Student: The target is a fungal thiamine-binding protein domain-containing protein, with this sequence: MEYSTLPTPPICVADFSLSPLATPTASISNEIAAVQQLMKASGLSYSMHSAGTTVEGPWESVTCLIGQAHTLLHRNGVMRIQTDVRIGTRTDKEEHFAGKVSKVESILARKEDTTRAEGDQRKKQAVDL

The starting minibinder is: MSALEVYEERLRAIERARRSGRISPEEAAERFYIVLRFYEQYLRFRARGEVDYSFAEFLRLQQ

The two are predicted to dock like this:
């Protein structure tokens, strides 16, 4: 088998814990703001909840975004960063998963092509306090 | 707030969501696990003297 030709998953869901180490100050407010802006600019789907934020998207986009967060913080003077990542994929309920992604990202733009009438539900909206 | 107090408040928030039906018991279990993982990672680096920022800031940094 030619392992180098294996594609990456087209969709995944990630949670990650990015730890800036040896920071110049005991406050990381600037680092928080920078990473939040990066995540917002990515265009990837995410949901906010009391345990943090879950990021959804193609494997390569999600892993690239995490790497970009490291680069951004290093440029801001963070000397060391360690990140743990929990990432999941599934293939057993593809139509259900695809319907959710379509509704979140493109409800207004592409509900006429891909989601078709019966998949029109907004079930993954997280509301936390 | 201390790291423990922040951790406990996050657990209570997840439990409130489960009790109200906003999330399933399975989703609540996943969220509990995620917060526990974040807390353990933070405490590990805190104990090694590798971080000085608060657990609340740590959580705000995570996506």
């Amino acid at each position: 088998m030619e392992y180098s030709t294996l594609p990456t998953p087209p969709i995944c869901v990630a949670d990650f814990s990015l730890s800036p180490l040896a920071t110049p100050t005991a406050s990381i407010s600037n680092e928080i703001a920078a990473v939040q802006q990066l995540m917002k600019a990515s265009g990837l789907s995410y949901s906010m909840h009391s345990a943090g934020t879950t990021v959804e998207g193609p494997w390569e986009s999600v892993t690239c975004l995490i790497g970009q967060a490291h680069t951004l913080l290093h440029r801001n003077g963070v000397m060391r960063i360690q990140t743990d990542v929990r990432i999941g994929t599934r293939t057993d309920k593809e139509e259900h998963f695809a319907g959710k992604v379509s509704k979140v990202e493109s409800i207004l733009a592409r509900k006429e092509d891909t989601t078709r009438a019966e998949g029109d539900q907004r079930k993954k909206q997280a509301v936390d306090l | 707030m201390s790291a423990l107090e922040v951790y406990e408040e996050r657990l209570r928030a997840i439990e409130r969501a489960r009790r109200s039906g906003r999330i399933s018991p399975e989703e609540a279990a996943e969220r509990f696990y995620i917060v526990l993982r974040f807390y353990e990672q933070y405490l590990r680096f805190r104990a090694r003297g590798e971080v000085d920022y608060s657990f609340a800031e740590f959580l705000r940094l995570q996506q």

Where do they meet?

Tutor: The binder's second helix lies across the target's strands, near S17, S19, D84 and R86, and beside the loop holding A51. The following binder loop and third helix cover the target's P20, I28, I32 and V35. Every structure here, and every gain, loss or tie, is computed rather than measured.

Student: Assume the first round introduces V35L/Q62L into the binder. Is binding predicted to drop?

Tutor: Yes, it is, and the variant has no reliable pose. Binder V35 rests on target A51, while binder Q62 lies against target S17 and hydrogen-bonds to the L18 backbone. A leucine side chain cannot make that bond, though either mutation could be responsible. The start remains the running best.

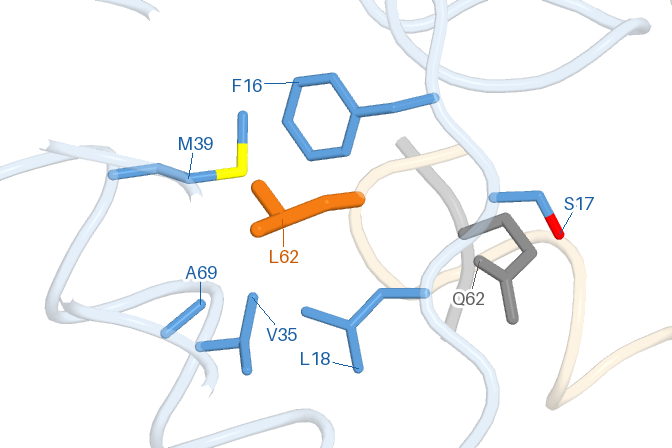
Q62L near target F16, S17 and L18, with the old side chain gray, the new one orange and target residues blue, as in all the close-ups. These views use one predicted model apiece and draw its polar contacts as dashes; the text goes by what most predictions agree on, which may be fewer bonds.

Student: Describe the predicted binding consequence of V51L.

Tutor: None. Either side chain at this binder loop position only grazes target P20 and L21, so the extra carbon apparently finds nothing to fill. V51 stays.

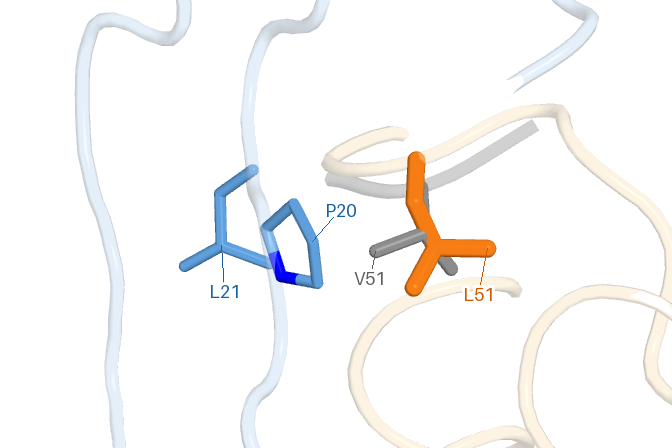
V51L beside target P20 and L21.

Student: Is E50K/Y53N/Q62T expected to bind more tightly than the running best?

Tutor: No, far less tightly, with no dependable pose. Binder E50 forms a salt bridge with target R80, which lysine would turn into a pairing of like charges. Binder Y53 covers target P20, T23 and I28 and hydrogen-bonds to the P20 backbone. Asparagine lacks its ring, and threonine at binder position 62 lacks glutamine's reach. Any of these could matter, and none is kept.

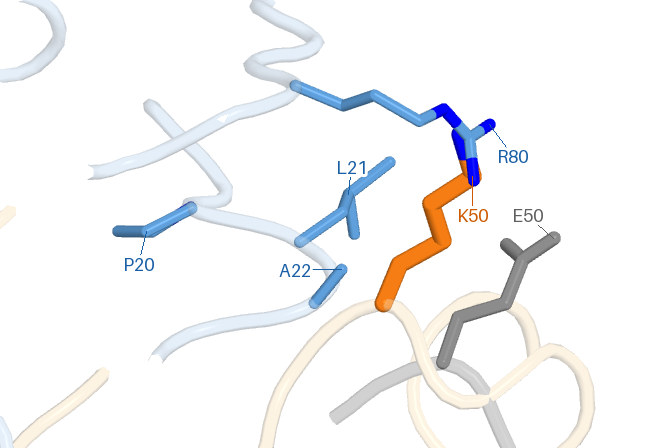
E50K, laid onto the earlier design's pose, near target L21, A22 and R80.

Student: How does R31H/Y53Q bind compared with the running best?

Tutor: Much more weakly, the prediction says, and it is set aside. Binder R31, on the second helix, leans on target H49 and A51, and binder Y53 again loses the ring that covers target P20. With no trustworthy pose for the variant, the two effects cannot be separated.

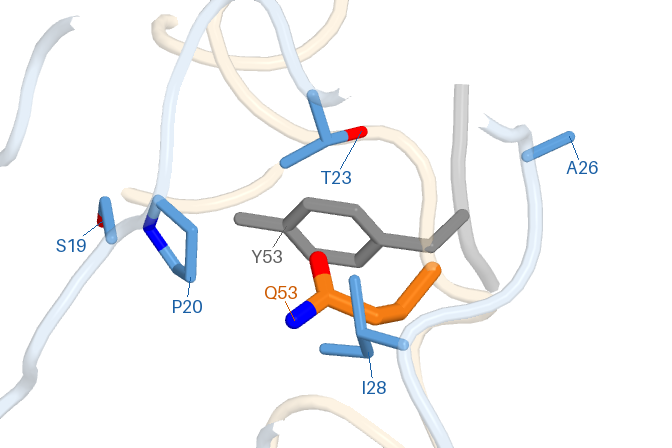
Y53Q, laid onto the earlier design's pose, near target P20, T23 and I28.

Student: Does Q63Y tend to improve or spoil binding?

Tutor: It is predicted to spoil it badly, leaving no convincing pose. Q63, the binder's last residue, touches target M39, and its backbone hydrogen-bonds to target T53. A rigid ring may not fit where flexible glutamine does. Q63 stays.

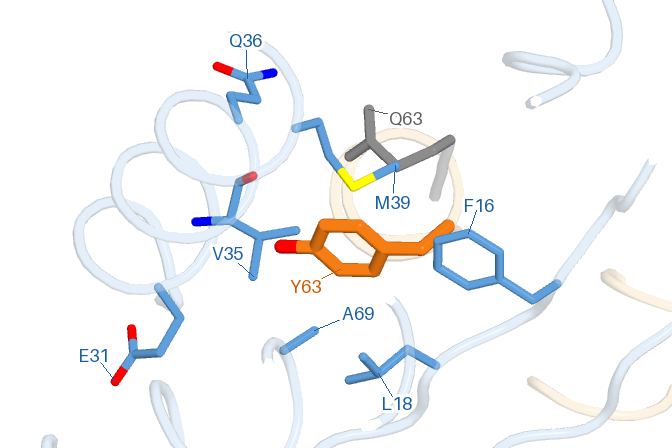
Q63Y, laid onto the earlier design's pose, near target V35, Q36 and M39.

Student: Assume R31Q/F38H is introduced. Is binding predicted to drop?

Tutor: No, it is predicted to rise, and this becomes the running best. Binder Q31 keeps arginine's contacts with target H49 and A51. On the same helix, F38 simply rests on target S17, whereas H38 also hydrogen-bonds to S17 and to the target's A51 backbone. A ring with polar nitrogens plausibly suits this polar spot, although the gain belongs to the pair.

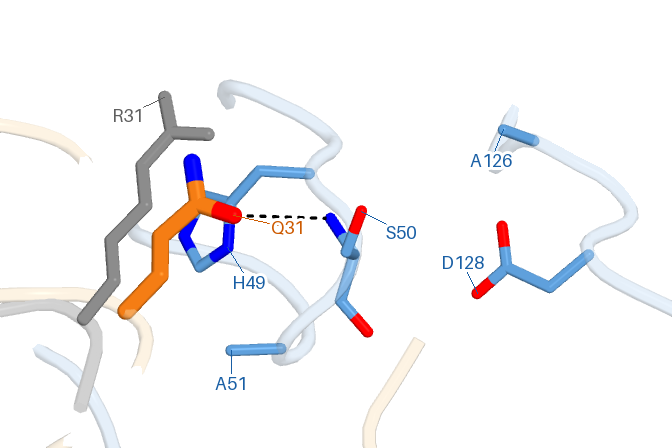
R31Q beside target H49, S50 and A51.

Student: What is the predicted consequence of Q31I?

Tutor: Decline. It is a steep one, with no settled pose, so Q31 stays. Arginine and glutamine both lie along target H49 and A51 with flexible, polar-tipped side chains. Isoleucine is nonpolar and branches next to the backbone, which may suit that surface poorly.

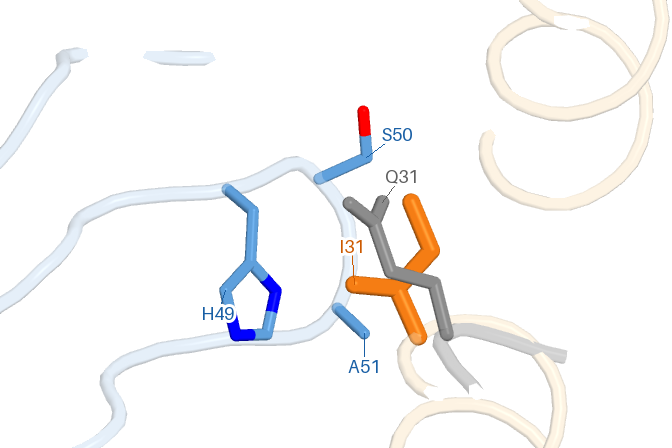
Q31I, laid onto the earlier design's pose, beside target H49, S50 and A51.

Student: Does E30A bind more tightly than the running best?

Tutor: No, it is modelled as binding far less tightly, and no clear pose emerges. Binder E30, also on the second helix, sits near the like-charged target D15 but forms a salt bridge with target R86. Alanine removes both interactions, so the bridge seems to be worth more than the repulsion costs. E30 is retained.

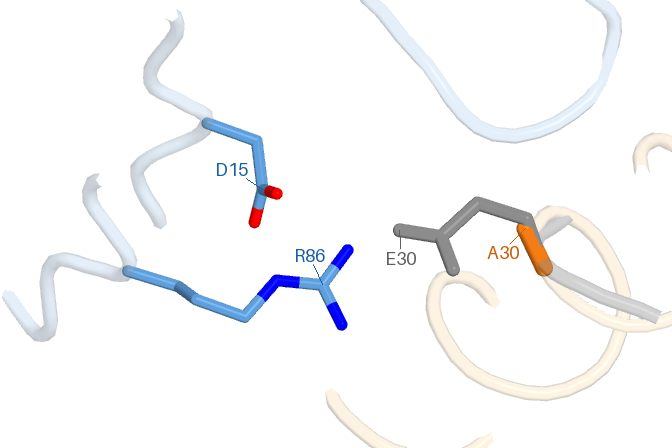
E30A, laid onto the earlier design's pose, near target D15 and R86.

Student: Describe how V35I binds compared with the running best.

Tutor: It is predicted to bind more tightly, and becomes the new running best. Both residues sit against target A51, so no new partner explains the gain. Isoleucine keeps valine's branching and adds a carbon, perhaps fitting more snugly. The earlier leucine is shaped differently, but it comes paired with Q62L and cannot be judged alone.

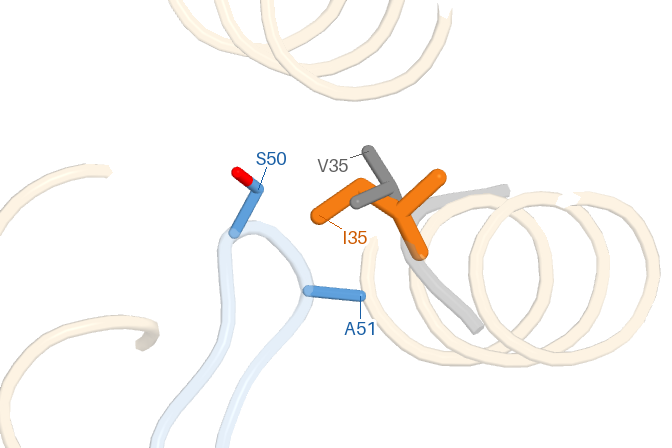
V35I beside target S50 and A51.

Student: Would R37K/F58Y/L61F improve or spoil binding?

Tutor: It is expected to spoil it severely, with no credible pose, so it is discarded. Binder R37 only brushes target D84 at this stage. On the binder's third helix, F58 lies on target S19, and L61 nestles among target P20, I28, I32 and V35. Phenylalanine could crowd that hydrophobic patch, but the lysine or the added hydroxyl may also contribute.

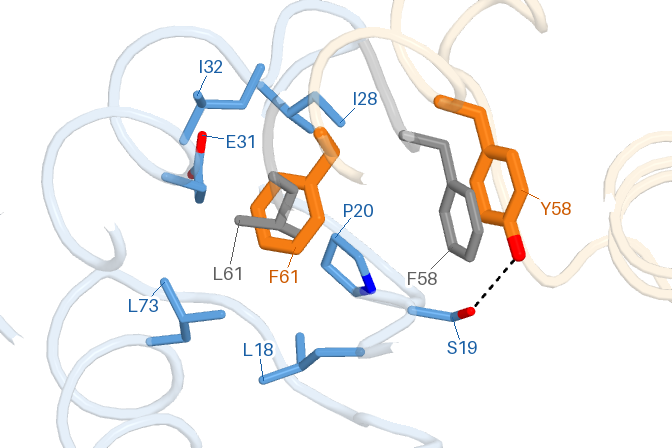
L61F and F58Y near target S19, P20, I28 and I32.

Student: Assume Y53I is introduced. Is binding predicted to drop?

Tutor: Yes, sharply, and the pose becomes uncertain. Here binder Y53 changes alone, so the loss is its own. Isoleucine is hydrophobic, but offers neither a broad ring over target P20, T23 and I28 nor a hydroxyl for the P20 backbone. That fits the declines with asparagine and glutamine too. Y53 stays.

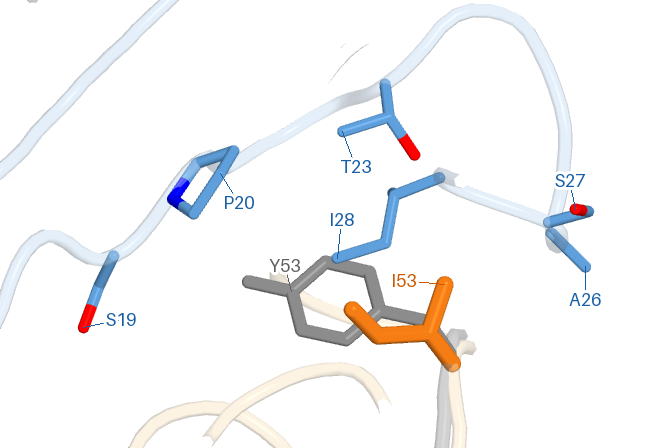
Y53I, laid onto the earlier design's pose, near target P20, T23 and I28.

Student: Give the predicted consequence of R22K.

Tutor: None. Neither residue in this binder loop makes lasting contact with the target, and the charge is unchanged. The running best stands.

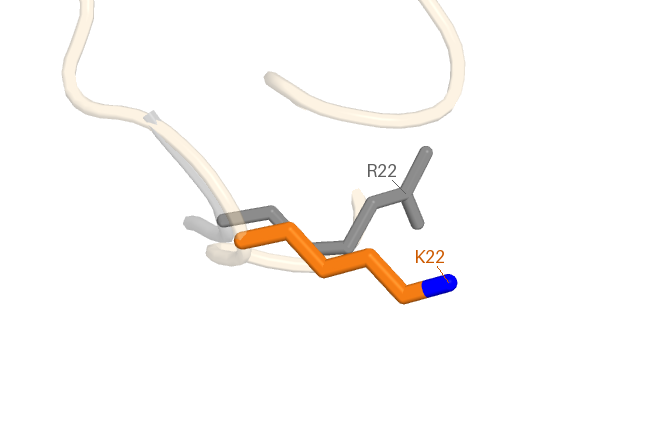
R22K, with no target residue close enough to be drawn.

Student: Is R22K/Q41S/E57D predicted to bind more tightly than the running best?

Tutor: Yes, more tightly, and all three mutations are carried forward. Binder Q41, on the second helix, hydrogen-bonds to target S19 and the S17 backbone, whereas the smaller S41 bonds to target D84. Binder D57, on the third helix, still touches target I28, but gives up glutamate's hydrogen bonds to S27 and the I28 backbone, along with its I32 contact. Binder Y53 loses touch with target T23.

Meanwhile binder R37 settles against target D15 and F16 and hydrogen-bonds to the D15 backbone, which may outweigh those losses. Since R22K alone is neutral, the other two mutations are the likelier cause, though neither is isolated.

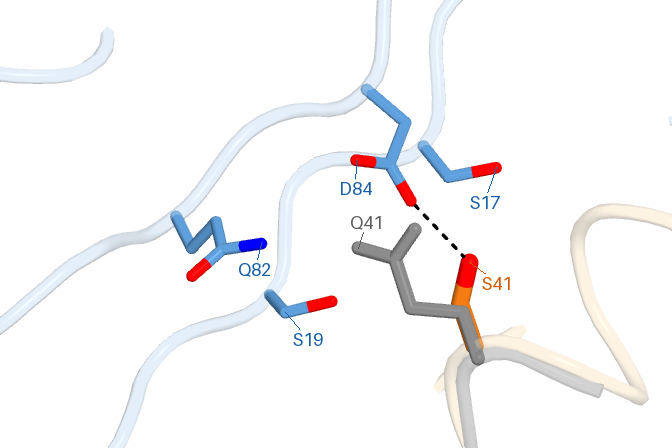
Q41S among target S17, S19, Q82 and D84.

Student: How does I34F/I35E/Y53D compare with the running best in binding?

Tutor: It binds far more weakly in the prediction, lacks a reliable pose, and is not adopted. Binder I34 fits against target D15, H49 and A51, where phenylalanine may be too bulky. Glutamate puts a charge where binder I35 meets target A51, and aspartate removes the binder tyrosine, whose replacement is already costly on its own.

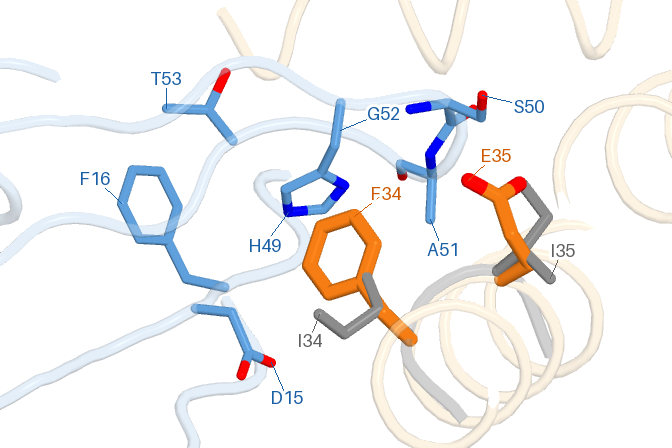
I34F and I35E, laid onto the earlier design's pose, near target D15, H49 and A51.

Student: Does H38Y/Q62Y tend to help or harm binding?

Tutor: The computed effect is serious harm, with no firm pose, so both originals stay. Binder H38 links target S17 and the A51 backbone, a geometry the longer tyrosine is unlikely to copy. Binder Q62 lies along target S17 and L18 and bonds to the L18 backbone, while its own backbone bonds to target T53. A ring might disturb that network, but Q62 never changes alone.

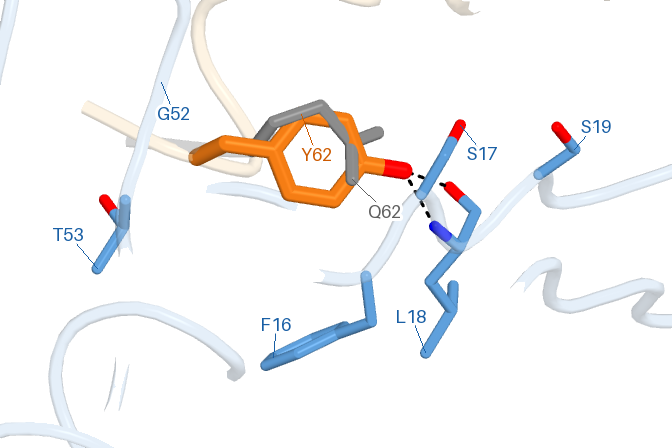
Q62Y near target S17, L18 and T53.

Student: Assume R10K/I34W/R37Y is introduced. Is binding predicted to drop?

Tutor: Yes, by a wide margin, and it is not kept. Binder R10, on the first helix, hydrogen-bonds to the target's S50 backbone, which K10 scarcely reaches. Binder W34 touches target D15, F16 and R86, giving up isoleucine's contacts with H49 and A51. Binder Y37 touches target S17 and bonds to D84, but loses arginine's salt bridge with D15 and its hydrogen bonds to S17 and the D15 backbone.

Binder S41 and R44 also let go of target D84, and binder Y33 leaves target R86. Binder Y53 regains target T23 and binder Q63 bonds to the target's S50 backbone, but this apparently cannot repay the disrupted polar network.

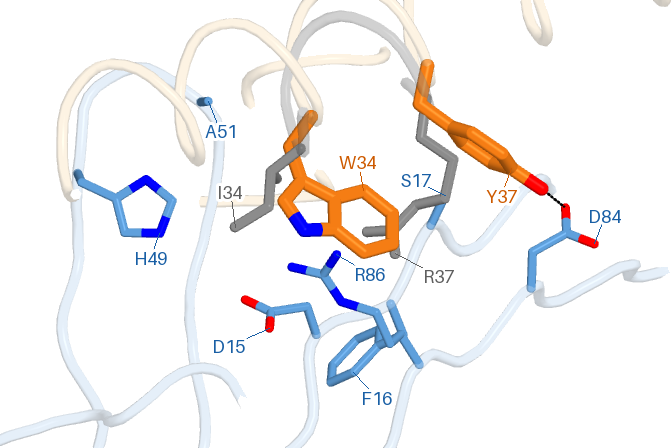
R37Y and I34W near target D15, S17, D84 and R86.

Student: Which design is best overall?

Tutor: The one carrying R22K/R31Q/V35I/F38H/Q41S/E57D, which has a confident modelled interface and is predicted to bind far better than the start: MSALEVYEERLRAIERARRSGKISPEEAAEQFYIILRHYESYLRFRARGEVDYSFADFLRLQQ

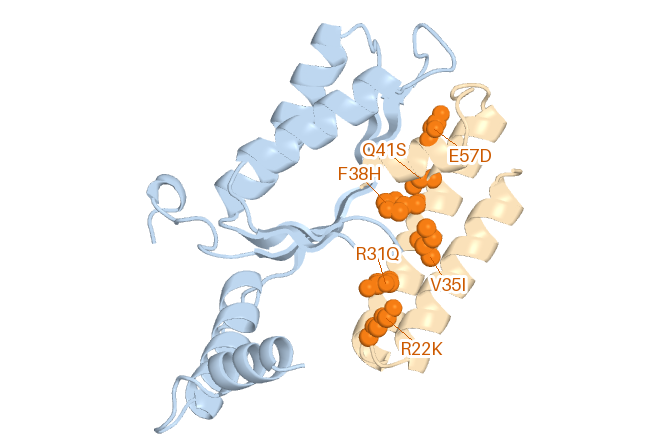
The whole final complex, with the target pale blue, the binder pale orange and side chains that differ from the start as orange spheres.

Student: What does this target want from a binder?

Tutor: The predictions favor tyrosine at binder position 53 over target P20 and I28, glutamate at 30 facing target R86, and isoleucine at 35 against target A51. They prefer glutamine to isoleucine at 31, and to tyrosine at 63. Each of these rests on a single mutation.

With less certainty, since the evidence comes from combined mutations or contacts alone, they favor a polar face along the target's strands: binder R37 for D15, H38 for S17, S41 and R44 for D84, E50 for R80, and Q62 for the L18 backbone. Medium-sized aliphatic residues appear to suit binder position 34, beside target A51, and 61, against the target's helix. Binder positions 22 and 51 tolerate conservative swaps.

They argue against replacing Y53, breaking the salt bridges, or adding bulky rings where smaller side chains already fit.